A nanobody against a PhnB-like domain-containing protein

The target is a PhnB-like domain-containing protein from an Erysipelotrichaceae bacterium: MIVPFMNFHGQCEEAVLYYQKIFNFTDPFFLKFAMVPNVPFAIPEDYGNKIMFTEFTIADQKVFACDVYPGMPSNVGQSVSLNVIHSSLDDIQSWFDALSKDGIVGMPIQATTWAPQYGSCTDKYGIVWQFSWNK

The starting nanobody, numbered sequentially along its chain, is: QVQLQESGGGLVQAGGSLRLSCAVSGISSSDYQAYWYRQAPGKQRELVAIITMLDLTGYADSAKGRFTISRDNTKNTVYLQMDNLKPEDTAVYYCNADDGVDSYWGQGTQVTVSS

Backbone model:
């Protein structure tokens, strides 16, 4: 099993709550650095409330997220994206519109040679999303 | 059908120890995140400990350093080892399992700590 793992740099809780409003998944639990005993490294003074681990579900797929330790590389690329495959075009259109509102549209929802309706966008956190309607 | 059954509660003197068990059935030990919550009379239910699907553990401030959550995957059982118990630890303790789709609760086990 492969699970997408979203890596943030201090904004994980904000981002996951933003996705919750869009995708309407159940309340996630945020495991904060301050809750974890015996970490092998010093936690910066203001990092205790940052997220060591959380999980949620989008379109029946489990997703993990965290705030990486300060000083870890910040490289938001496009080599990997999240492709949401879903049977409701109304849901796809709504999710696409919400994610792209404060982001960048790659391809508007439209018919393509590989999907009856497809769209792509990058959200305000730099996450690249694709949506594929599977009728 | 997923079922959770807590056990190991009881009466103990301050400074003592108890080990709570949560026997889980109807779901694989690799498919859920587990929690211990507690609720004292007249108070809101509060988190005590968590063990994630990646076996990361976390604790509320009131439990950190005294309580240890663990899981035995061969028995599909979640444990809460409670050491150095205090009267303020008196509560009904609830096991919770969450598979990302549904959340399952046990009926609770009473822990009473006398001074």
């Amino acid at each position: 099993m492969i699970v997408p793992f979203m890596n943030f740099h201090g904004q994980c809780e904000e981002a996951v709550l933003y996705y919750q409003k869009i995708f309407n998944f159940t309340d996630p639990f945020f495991l904060k650095f301050a809750m974890v005993p015996n970490v092998p490294f010093a936690i910066p003074e203001d990092y205790g409330n940052k997220i060591m681990f959380t999980e949620f579900t989008i379109a029946d797929q489990k997703v993990f997220a965290c705030d990486v330790y300060p000083g870890m590389p910040s490289n938001v690329g496009q080599s990997v994206s999240l492709n949401v495959i879903h049977s409701s075009l109304d849901d796809i259109q709504s999710w696409f519109d919400a994610l792209s509102k404060d982001g960048i549209v790659g391809m508007p929802i439209q018919a393509t040679t590989w999907a009856p309706q497809y769209g792509s966008c990058t959200d305000k956190y730099g996450i690249v999303w694709q949506f594929s309607w599977n009728k | 059908q997923v079922q959770l059954q807590e056990s190991g509660g009881g009466l103990v003197q301050a400074g003592g120890s108890l080990r709570l068990s949560c026997a889980v059935s109807g779901i694989s030990s690799s498919d859920y995140q587990a929690y211990w919550y507690r609720q004292a009379p007249g108070k809101q239910r509060e988190l005590v400990a968590i063990i994630t699907m990646l076996d990361l553990t976390g604790y509320a401030d009131s439990a950190k350093g005294r309580f240890t959550i663990s899981r035995d995957n061969t028995k599909n059982t979640v444990y809460l080892q409670m050491d150095n118990l205090k009267p303020e630890d008196t509560a009904v303790y609830y096991c919770n399992a969450d598979d990302g789709v549904d959340s399952y609760w046990g009926q609770g086990t009473q822990v009473t700590v006398s001074s």

All structures and outcomes here are computed predictions, untested by experiment.

The first mutant combines Q33F in the nanobody's CDR1 with T52K in CDR2. Q33 lies against the target's E55, and T52 against the target's F53. The modelled interface deteriorates sharply, and no reliable pose emerges. A bulky ring beside a carboxylate and a charge beside an aromatic ring are both plausible liabilities, but their effects cannot be separated. The starting design remains the incumbent, the best so far.

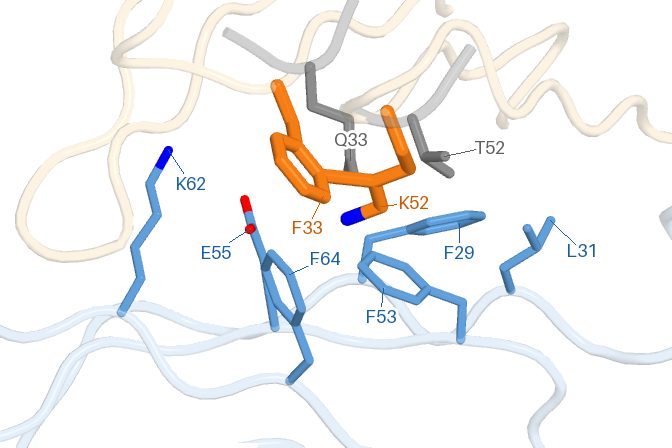
Q33F and T52K near target F53 and E55, with old side chains gray, new ones orange and target residues blue. Only one of the repeated predictions is pictured each time, with dashes for its possible hydrogen bonds; the text counts only contacts that most of the models share.

The next mutant pairs G58L in CDR2 with D99Y in CDR3. G58 grazes the target's L31 and M35, while D99 has a backbone hydrogen bond with the target's K62. Predicted binding is much weaker. With no dependable pose to inspect, either enlarged side chain could be responsible, and both swaps are dropped.

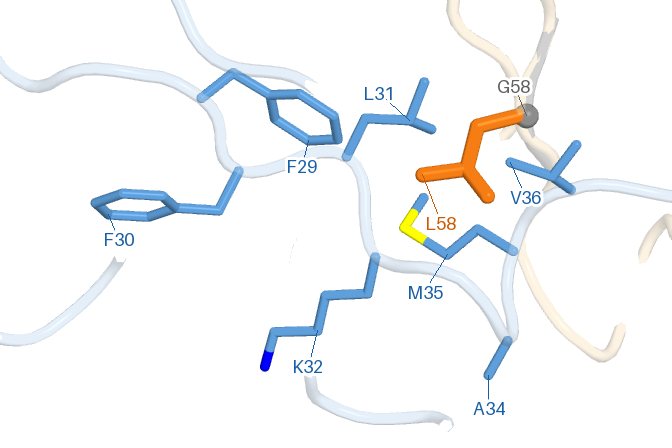
G58L, laid onto the earlier design's pose, with target L31, M35 and V36.

G58L is then made alone, at the same glycine beside target L31 and M35. This swap is predicted to weaken binding, though less than the pair, and the pose is again uncertain. Leucine would seem to suit such hydrophobic neighbours, but there may be no room for it, or the backbone may need a conformation that glycine adopts more easily.

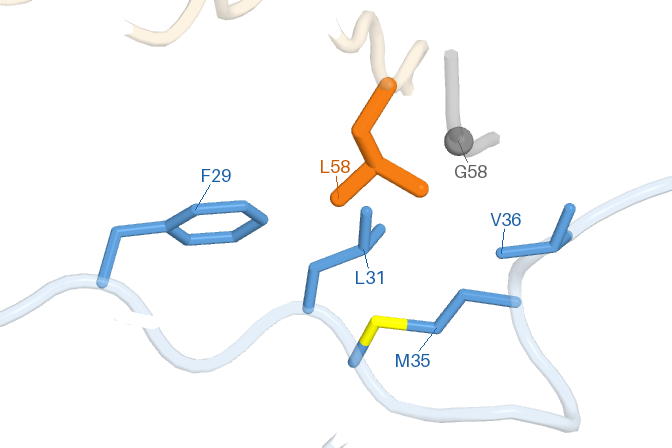
G58L with target F29, L31, M35 and V36.

G100L replaces a CDR3 glycine that only brushes the target's T57 and K62. The modelled interface improves, and this mutant becomes the incumbent. L100 rests against target strand residues E55 and F56 and has a backbone hydrogen bond with target T26, while the bond between nanobody D99 and target K62 disappears. The leucine probably covers surface that glycine leaves bare, including the nonpolar stem of the glutamate.

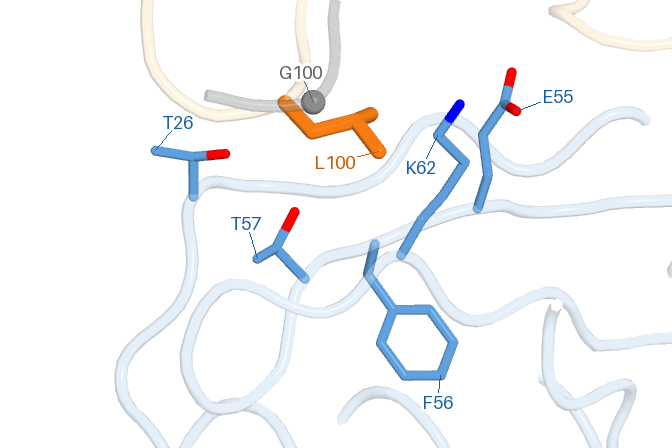
G100L with target T26, E55, F56, T57 and K62.

L54Y and L100Q come next, together. In CDR2, L54 sits against the target's F53 and F64, and L100 has the contacts just described. The pair is expected to reduce affinity greatly and is discarded. Y54 still meets both phenylalanines. Q100 keeps target T26 and E55 but loses F56, and nanobody M53 loses a backbone hydrogen bond with target E55. Both swaps make a leucine site more polar, which may be the cost, although neither is isolated.

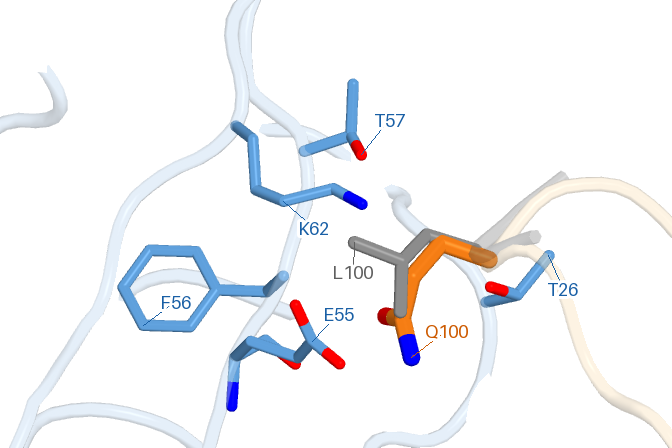
L100Q with target T26, E55, F56, T57 and K62.

Another mutant joins M53I to L100G. M53, in CDR2, touches the target's E55 and K62 and has that backbone bond with E55, while L100 covers target E55 and F56. Predicted binding is about the same, so the incumbent stays. I53 trades target E55 for F53 and F64 and keeps K62. G100 retains only the bond with target T26, and nanobody D99 regains its bond with target K62. New packing at position 53 may offset what is lost at 100.

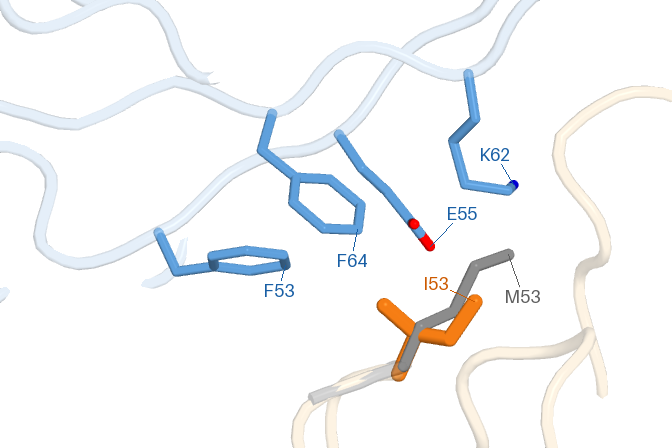
M53I with target F53, E55, K62 and F64.

V101D puts a charge on a CDR3 residue that scarcely reaches the target's T26. The modelled interface is essentially unchanged, and the swap is not kept. Aspartate makes the same marginal contact, which suggests a position largely exposed to solvent.

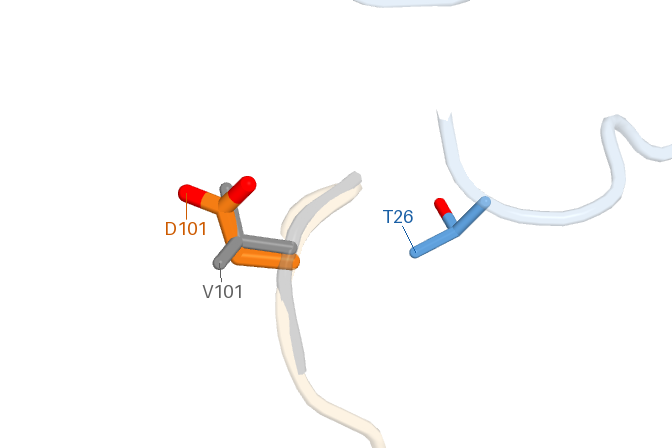
V101D with target T26.

D31S in CDR1 is combined with Y59Q in CDR2. D31 has only a glancing contact with the target's K62. Y59 lies against target P37 and forms a backbone-to-backbone hydrogen bond with target M35. Predicted binding is weaker. All these contacts persist, so they do not explain the result. Losing an aromatic face against proline, or a negative charge near lysine, could matter, and neither swap is retained.

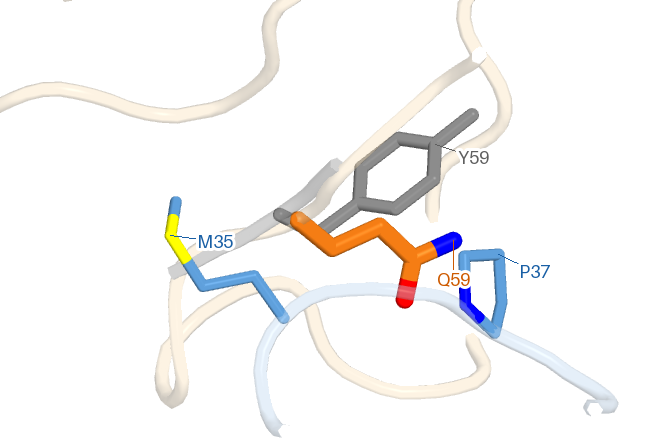
Y59Q with target M35 and P37.

T57E alters a CDR2 threonine that skims the target's L31, V36 and P37. Expected affinity holds steady, leaving the incumbent in place. Glutamate adds a faint contact with target M35, and its charge presumably stays in water, clear of these nonpolar residues.

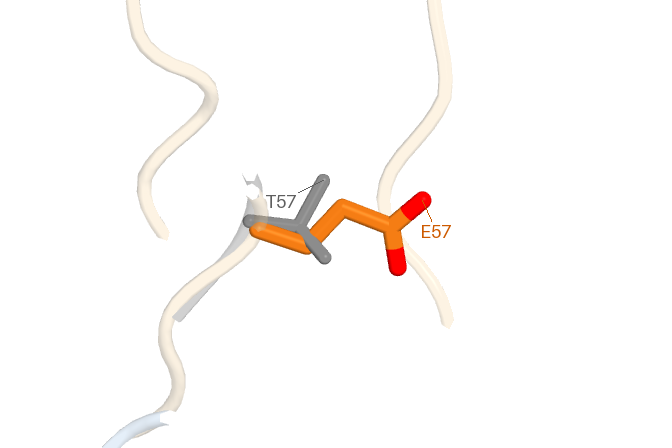
T57E, with no target residue close enough to be drawn.

L56I changes the branching of a CDR2 leucine that leans on the target's F53. This leaves predicted binding much as it was, and is not carried forward. I56 touches target L31 as well as F53, and nanobody D31 gains a salt bridge with target K62. Either aliphatic shape seems to serve, and additional contacts evidently need not mean a better design.

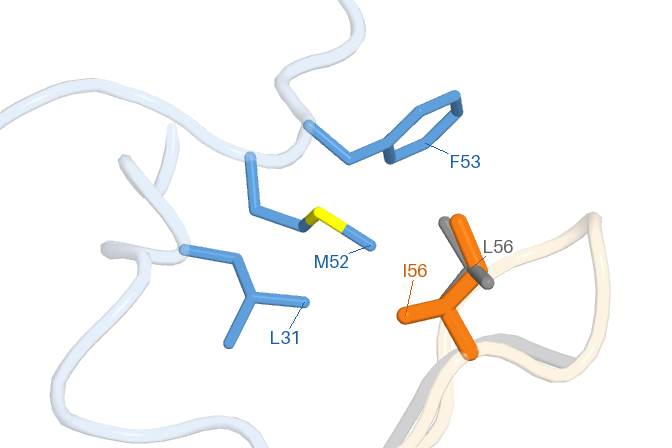
L56I with target L31, M52 and F53.

M53I returns, now with D99R. In the incumbent, M53 contacts the target's E55 and K62, and D99 has no persistent partner on the target. The modelled interface neither improves nor deteriorates appreciably, and both swaps are set aside. I53 spans target F53, E55, K62 and F64, and nanobody L100 extends to K62. R99 finds no steady contact either, which may be why the charge reversal appears tolerated.

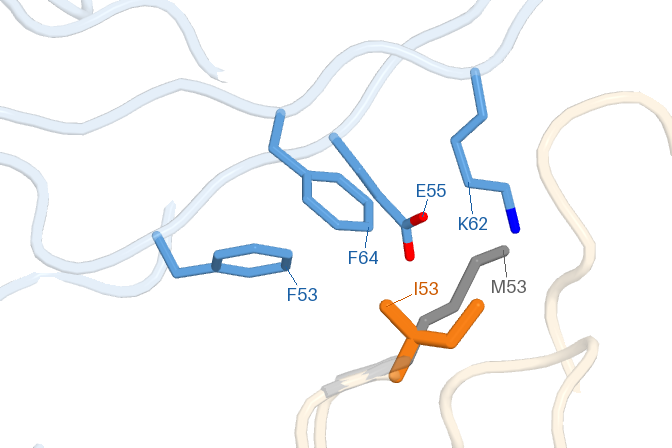
M53I with target F53, E55, K62 and F64.

Y59P replaces the tyrosine that rests on the target's P37 and bonds through its backbone to target M35. The swap is expected to reduce affinity and is rejected. P59 still touches P37, but the bond with M35 is gone, as is one from nanobody framework residue K64 to the backbone of target A34. A new salt bridge from nanobody D31 to target K62 does not compensate. Proline lacks an amide hydrogen and restricts the chain, so it probably disrupts this backbone pairing.

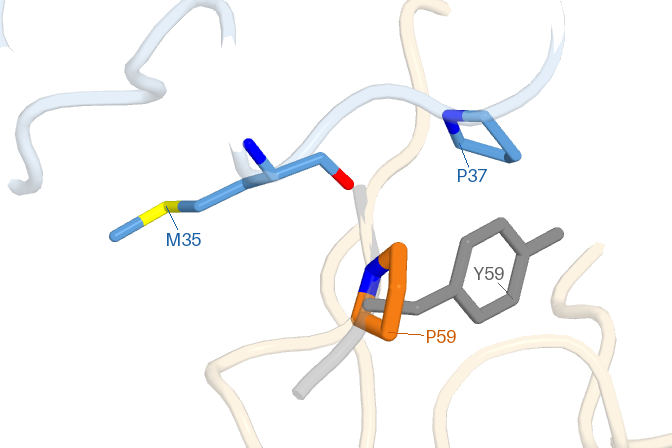
Y59P with target M35 and P37.

L56K and G58D introduce two charges into CDR2, where L56 meets the target's F53 and G58 lies just within reach of target L31 and M35. Predicted binding is far weaker, no credible pose is found, and the incumbent stands. Shedding water from charged groups beside this greasy surface would be costly. Crowding at position 58, as suspected for leucine, could also contribute.

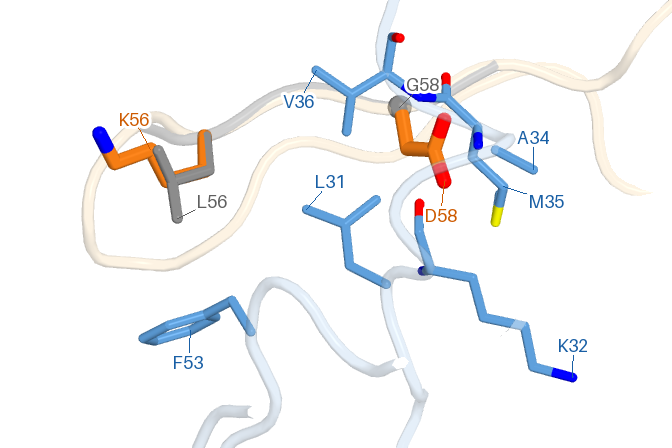
L56K and G58D, laid onto the earlier design's pose, with target L31, M35 and F53.

Y35V in CDR1 accompanies L100I. Y35 presses against the target's F29, while L100 touches target E55 and F56 and has its backbone bond with T26. The modelled interface deteriorates, and the mutant is dropped. V35 makes no steady contact. I100 keeps its packing and adds target K62, but loses the bond with T26. Nanobody Q33 also loses its contact with target E55, and M53 its backbone bond there. Valine may be too short, and isoleucine's branch near the backbone may shift CDR3; the two cannot be told apart here.

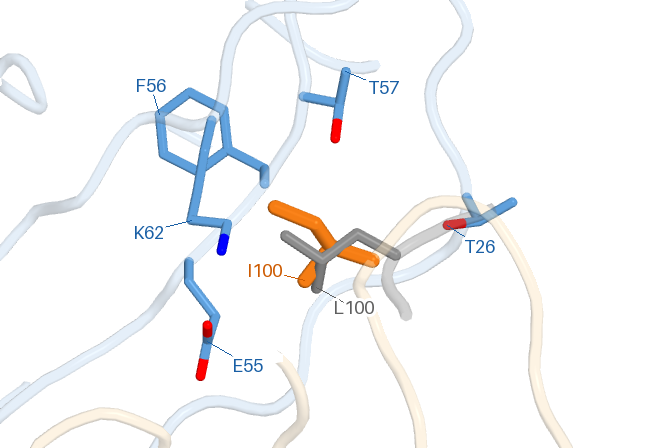
L100I with target T26, E55, F56, T57 and K62.

Q33S is paired with M53I. Both old residues touch the target's E55, and M53 also has its backbone bond there and contacts target K62. Predicted binding is stronger, making this the new incumbent. S33 hydrogen-bonds to target E55, I53 packs across target F53, E55, K62 and F64, and nanobody L100 reaches K62. The same packing appears with M53I and D99R without benefit, which hints that the serine hydroxyl, a good donor for a carboxylate, matters. Q33S is never tried alone, however, so the gain belongs to the pair.

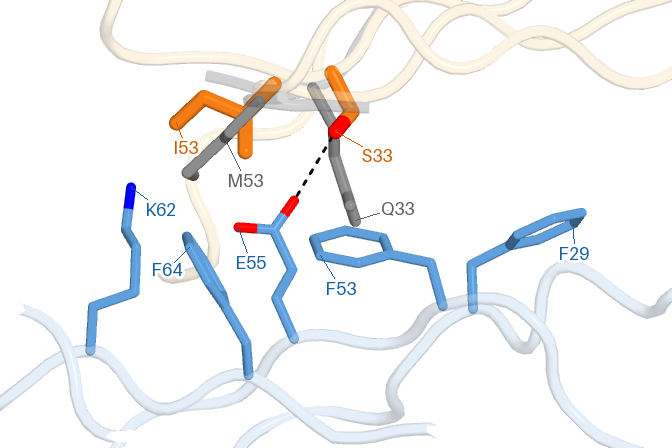
Q33S and M53I with target F29, F53, E55, K62 and F64.

Y35N changes only the tyrosine that lies against the target's F29. It is predicted to weaken binding and is not kept. N35 has no lasting contact, the bond from nanobody S33 to target E55 disappears, and nanobody K64 moves from target P37 to M35. Like valine, asparagine seems unable to replace the large ring, and the whole nanobody may settle differently as a result.

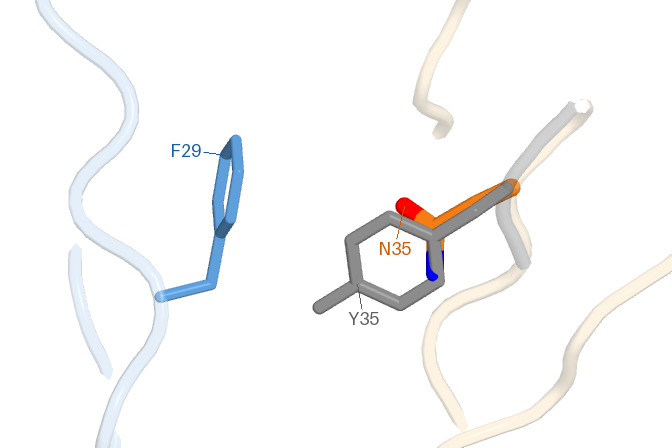
Y35N with target F29.

The best design overall carries Q33S, M53I and G100L. Its predicted binding is much stronger than that of the start, although the modelled interface is only moderately certain. Its sequence is: QVQLQESGGGLVQAGGSLRLSCAVSGISSSDYSAYWYRQAPGKQRELVAIITILDLTGYADSAKGRFTISRDNTKNTVYLQMDNLKPEDTAVYYCNADDLVDSYWGQGTQVTVSS

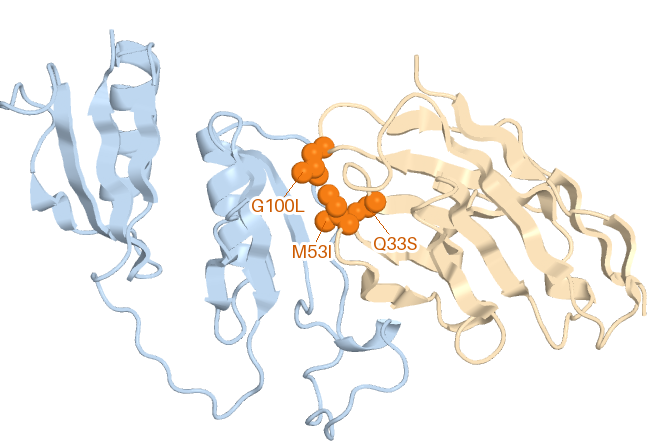
The final complex, with the target pale blue, the nanobody pale orange and the side chains that differ from the start as orange spheres.

For this target, the predictions favor broad nonpolar coverage with a few well-placed hydrogen bonds. Nanobody Y35, with framework L47 and CDR2 I50, covers target F29, and a large aromatic side chain appears preferable at 35. Nanobody T52, I53, L54 and L56 surround target F53, with I53 and L54 also reaching F64; aliphatic side chains suit 53, 54 and 56. Along the target's strands, the favored arrangement is a small hydrogen-bond donor at 33 facing target E55, together with isoleucine at 53, and leucine at 100 over target E55, F56 and K62. Nanobody Y59 and K64 hold the target's A34, M35 and P37, partly through backbone bonds.

The predictions argue for keeping glycine at nanobody position 58, and against proline at 59 or a small side chain at 35. Bulk at 33, charge at 52 or 56, and more polar residues at 54 or 100 also look risky, though these are seen only in combinations. Peripheral nanobody positions 57, 101 and probably 99 accept charged swaps with no predicted gain.